# Variants of a minibinder against glycine cleavage system H protein

The target was the glycine cleavage system H protein from Piscirickettsiaceae, and the binder was an 80-residue helical miniprotein.

Target sequence: MEPNPDHLRYAPTHEWVSEDDSELTVGITEFAQDQLGDVVYVSLPQPGAQFAAGDVCMFVESVKSASDIHMPVSGTILAVNTELEDSPELINQDAFGDGWIFKVAPDDDASLESLMDSFGYDASLDE

Starting binder: SRLTPDEAREIGEEYGIKDPEGFVRAFRALGIPEELARLLAMLARQFMRAPDTPESREFFERELERIYRRYEEAVERERQ

The site spanned the target's strands and loops from V40 to E61, along with D68, V80 and a short helix bearing E85. The starting binder faced it with helices 3 and 4 and the loop between them. All structures and binding outcomes here were predictions, and none was checked by experiment.

Each trial made one change to the running best, which was initially the starting binder.

1. R49F left computed binding about level, and arginine stayed. On helix 3, it had formed a salt bridge with target D55, packed against target A49 and F51, and hydrogen-bonded to the backbone of target Q50. Phenylalanine kept only the F51 packing and the backbone-to-backbone bond with Q50, suggesting that the salt bridge was dispensable.

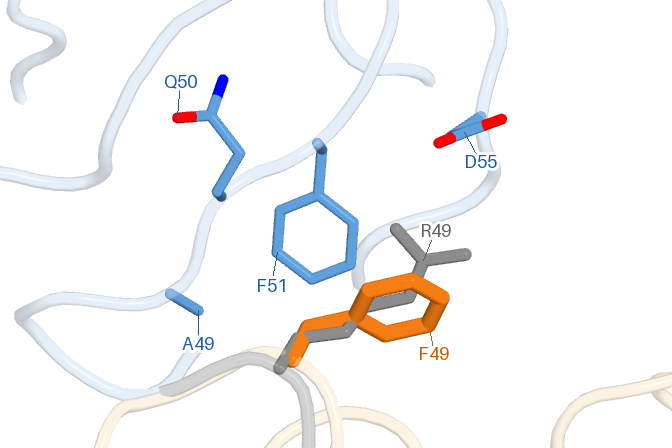
R49F beside target A49, Q50, F51 and D55, with the old side chain gray, the new one orange and target residues blue. Here and below, any dashes link polar atoms that lie close in one sampled model; some don't hold up in repeat predictions, and the text doesn't count them.

2. With F59Y, computed binding went down. This helix 4 phenylalanine had rested against target L44, P45, Q46, P47 and V80, whereas tyrosine retained only Q46. The added hydroxyl probably suited this largely nonpolar patch poorly, since burying a polar group without a partner is costly.

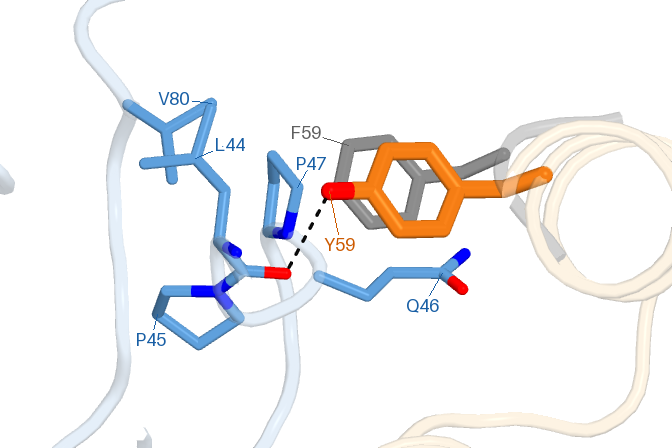
F59Y with target L44, P45, Q46, P47 and V80.

3. A50M sent computed binding sharply down. The alanine, in the loop after helix 3, had nestled against target Q46, G48 and A49. The methionine variant could not be placed reliably on the target, perhaps because the longer side chain had no room.

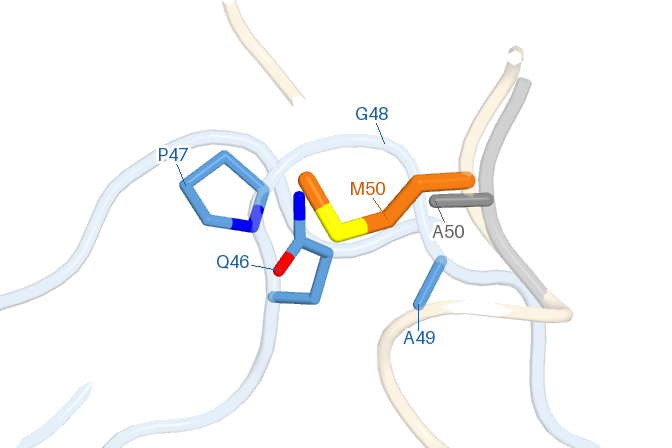
A50M laid onto the earlier pose, beside target Q46, P47, G48 and A49.

4. Computed binding fell steeply with F47G. This helix 3 phenylalanine had only grazed target Q46, so its contacts did not explain the drop, and the variant's placement was uncertain. Glycine may have loosened the helix or the binder's own packing.

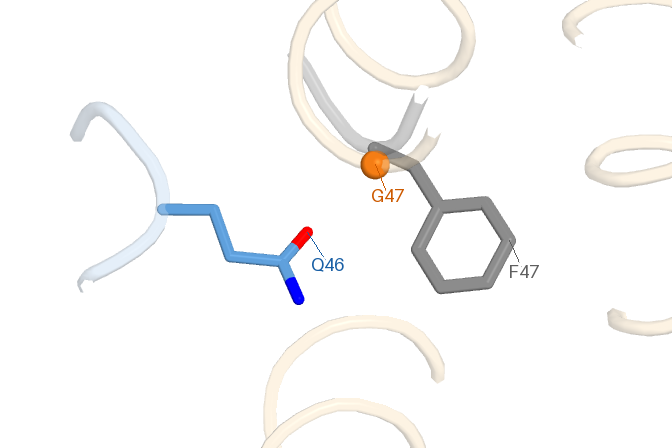
F47G near target Q46.

5. Q46A lowered computed binding. The binder's glutamine had reached from helix 3 to pack against target P45 and hydrogen-bond to the backbone of target C57. Alanine merely brushed the surface, and binder F59 lost contact with target V80. The position seemed to need glutamine's reach and polar tip.

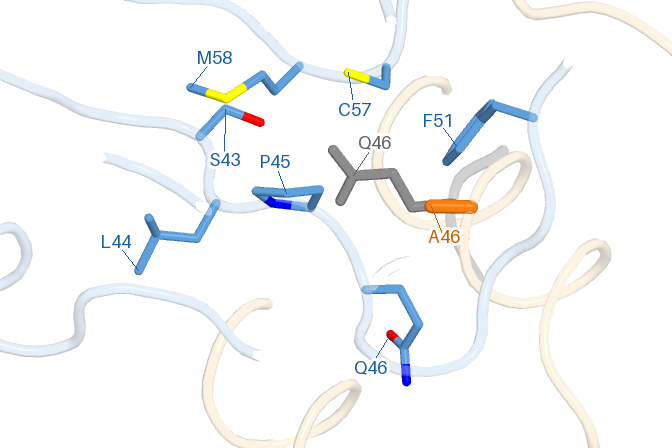
Binder Q46A among target residues including S43, P45, F51 and C57.

6. After A50W, computed binding dropped a long way. Alanine's close fit against target Q46, G48 and A49 gave way to a complex with no dependable arrangement. Together with the methionine result, this suggested that the loop needed a small residue here.

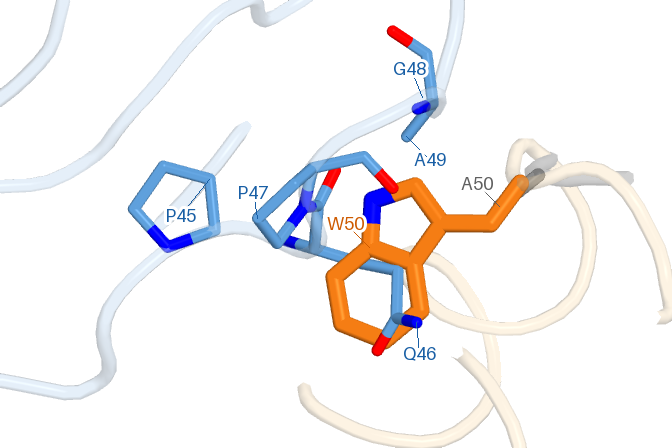
A50W laid onto the earlier pose, beside target P45 through A49.

7. P51Y drove computed binding far down. The loop proline had lain against target G48, and the tyrosine variant could not be positioned with confidence. Either the bulky ring or the loss of proline's rigidity could have been responsible.

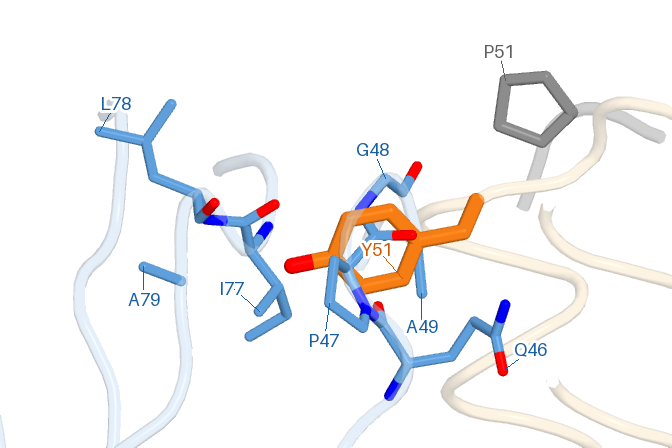
P51Y laid onto the earlier pose, near target Q46 through A49 and I77 through A79.

8. Computed binding went down with R66L. From helix 4, arginine had packed against target Y41 and E85 and hydrogen-bonded to the backbone of target V42. Leucine kept only the E85 contact, and binder F59 came away from target L44. A shorter side chain with no hydrogen-bond donor apparently could not do arginine's job.

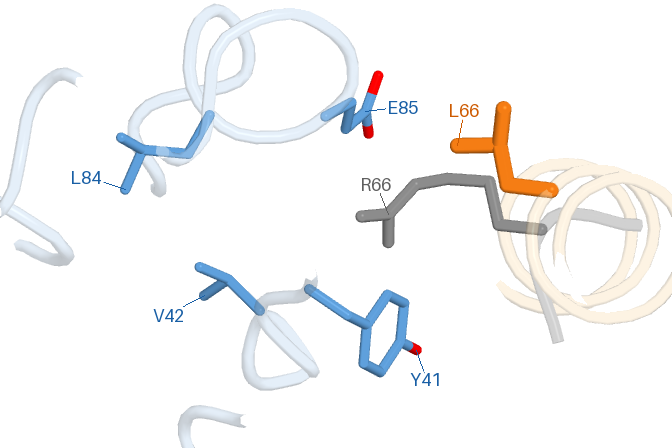
R66L with target Y41, V42, L84 and E85.

9. L39H raised computed binding and became the running best. On helix 3, leucine had touched only target F59. Histidine kept that contact, added packing against target Y41 and hydrogen-bonded to target E61, so its polar ring plausibly suited a patch both aromatic and acidic. Elsewhere, binder M42 gained packing against target C57, while binder Q46 and S56 gained hydrogen bonds to the target's S43 backbone and Q46, respectively.

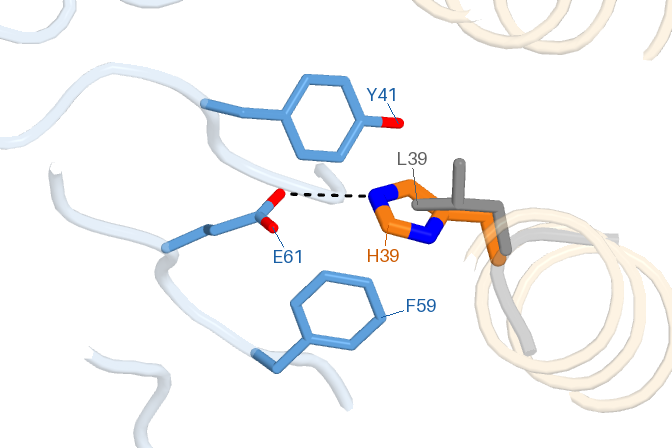
L39H with target Y41, F59 and E61.

10. With P20R, computed binding went up, and the change was carried forward alongside L39H. The proline on helix 2 had made no lasting contact with the target, whereas arginine formed a salt bridge with target D68. Drawing another helix into the interface through a charge pair probably explained the gain, although binder M42 lost its contact with target C57.

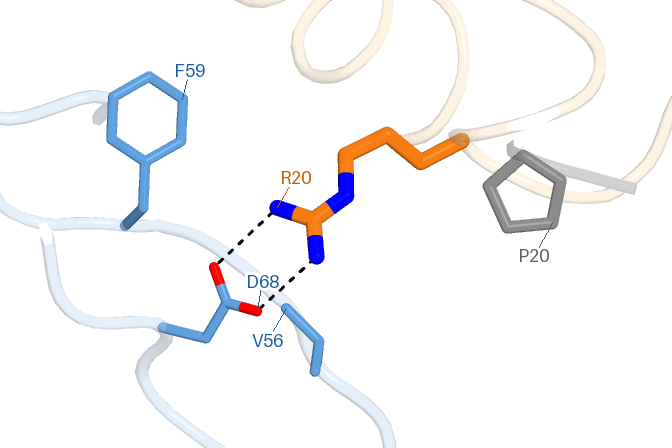
P20R with target V56, F59 and D68.

11. E63L brought computed binding down sharply. The helix 4 glutamate had sat close to target E85, where like charges would be expected to repel. Yet the leucine variant gave no trustworthy bound model. A nonpolar side chain may have been an even poorer neighbor for that carboxylate.

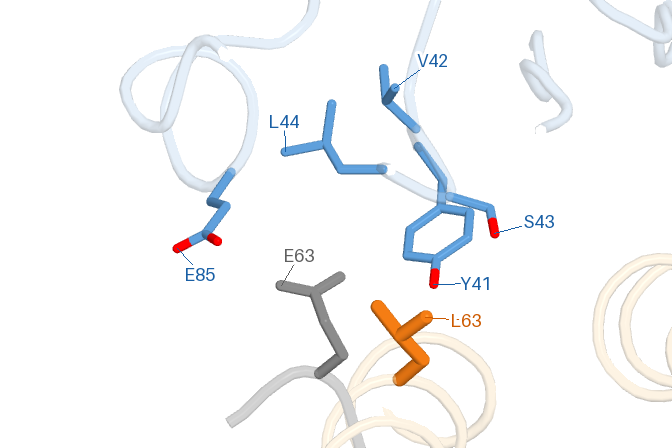
E63L with target Y41 through L44 and E85.

12. M42Y caused a large fall in computed binding. Like methionine, tyrosine packed from helix 3 against target M58 and F59, and it added a hydrogen bond to target D68. Binder Q46 also gained a bond to the backbone of target Q46, but binder H39 lost its packing against target Y41. The contacts did not readily explain so large a fall, though the rigid ring may have shifted its neighbors.

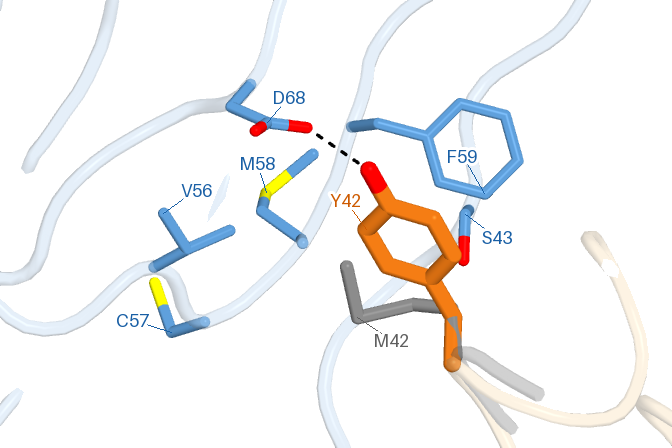
M42Y among target residues including M58, F59 and D68.

13. Computed binding rose with E63Q, which joined L39H and P20R in the running best. Glutamine replaced the like-charge pairing with a hydrogen bond to target E85, although binder F59 lost contact with target L44. Given the leucine result, the likely benefit was removing the charge while keeping a polar partner for the carboxylate.

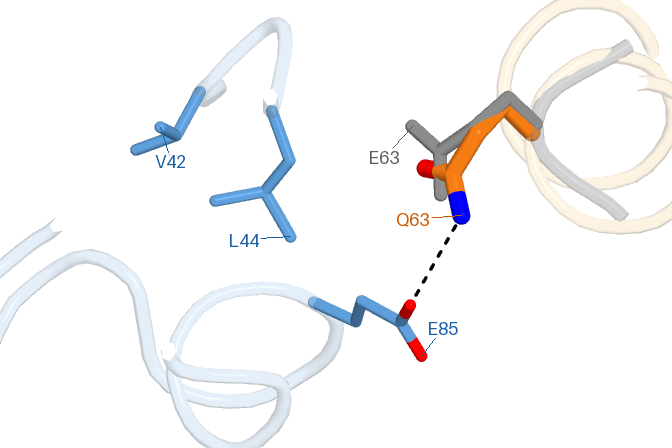
E63Q with target V42, L44 and E85.

14. R66E took computed binding down. Glutamate only skimmed target Y41 and E85 and lacked arginine's hydrogen bond to the backbone of target V42. Leucine had also lost that bond and the Y41 packing, pointing to a shared cause, and a negative charge near E85 may have added to it.

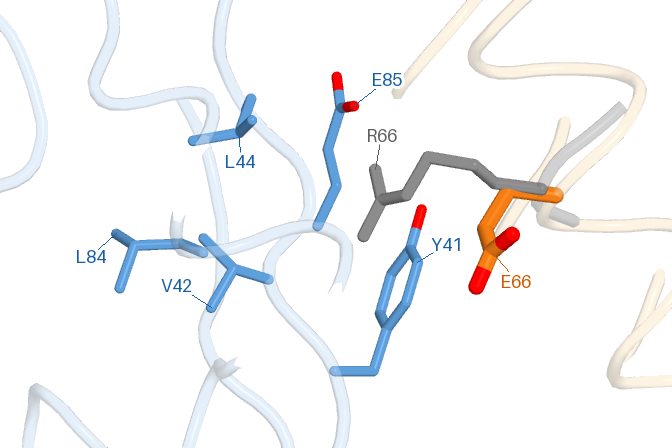
R66E among target residues including Y41, V42 and E85.

15. Computed binding held roughly steady with P51V, and proline was retained. Valine gave up the loop's contact with target G48 and made no stable replacement. Neither that contact nor proline's rigidity therefore seemed essential, leaving bulk as the likelier problem with tyrosine.

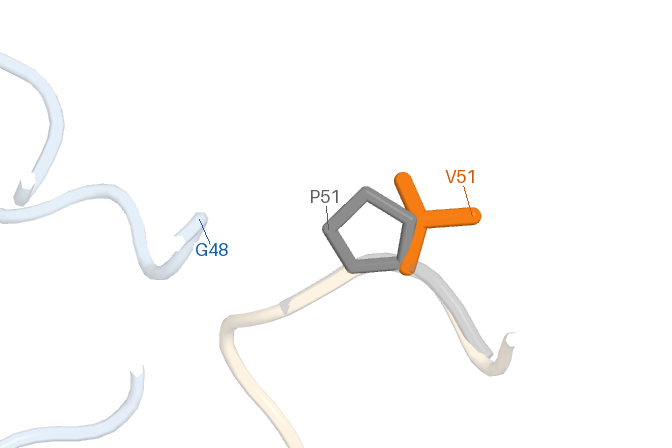
P51V beside target G48.

16. R70G made little difference to computed binding and was not carried forward. The helix 4 arginine had packed against target Y41 and formed a salt bridge with target E61, and glycine did neither. As at binder position 49, a salt bridge visible in the model apparently contributed little.

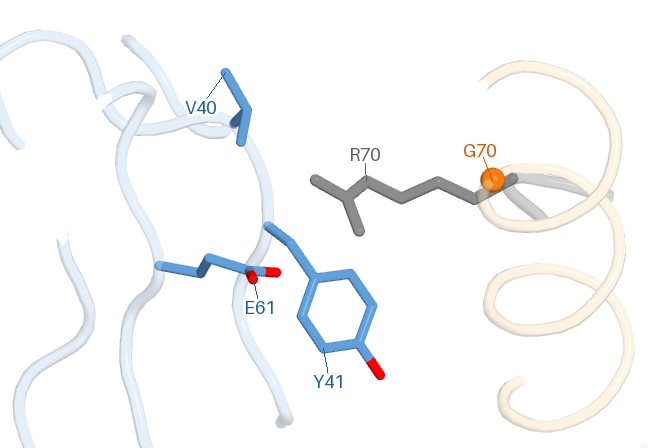
R70G with target V40, Y41 and E61.

17. M42Y, now made with E63Q in place, lowered computed binding. Tyrosine again kept methionine's packing against target M58 and F59 and bonded to target D68, while binder H39 again lost target Y41. This time binder Q46 traded its bond to the target backbone at S43 for one at Q46. In both backgrounds, the extra hydrogen bond seemed not to repay the disturbance nearby.

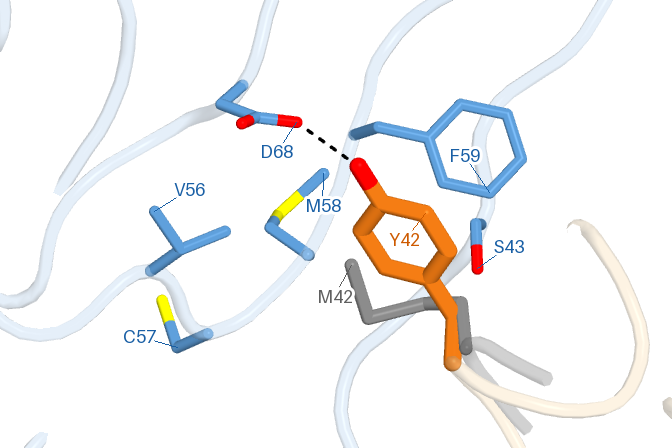
M42Y among target residues including S43, M58, F59 and D68.

The best design overall was P20R/L39H/E63Q, from trial 13. Its computed binding was far above that of the starting binder, and its interface was predicted with confidence.

Final binder: SRLTPDEAREIGEEYGIKDREGFVRAFRALGIPEELARHLAMLARQFMRAPDTPESREFFERQLERIYRRYEEAVERERQ

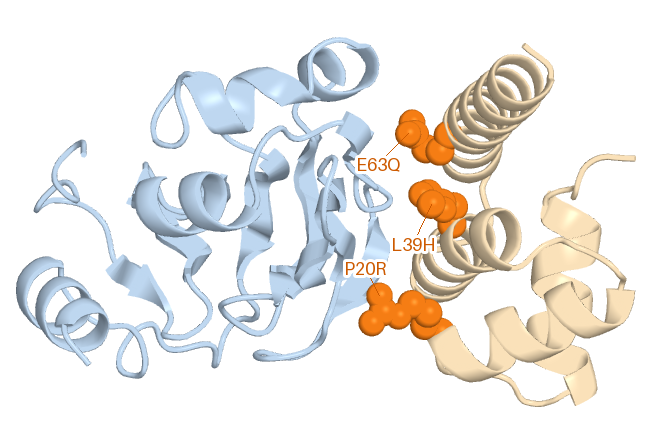
The final complex, with the target pale blue, the binder pale orange and the P20R/L39H/E63Q side chains as orange spheres.

The predictions favored a binder that paired the target's acidic residues with suitable partners: arginine at binder position 20 for D68, histidine at 39 for E61 and the nearby aromatic rings, and neutral, polar glutamine at 63 for E85. They also favored binder M42 as a flexible contact for target M58 and F59, binder F59 as a nonpolar ring against the loop around target P45, and binder Q46 and R66 as long side chains that hydrogen-bonded to the target backbone. Binder position 50 did best small, while 49 and 70 tolerated the changes tried and 51 accepted valine.

On the binder, the predictions disfavored bulky residues at 50 and 51, tyrosine at 42 or 59, alanine at 46, glycine at 47, and leucine or glutamate at 63 or 66.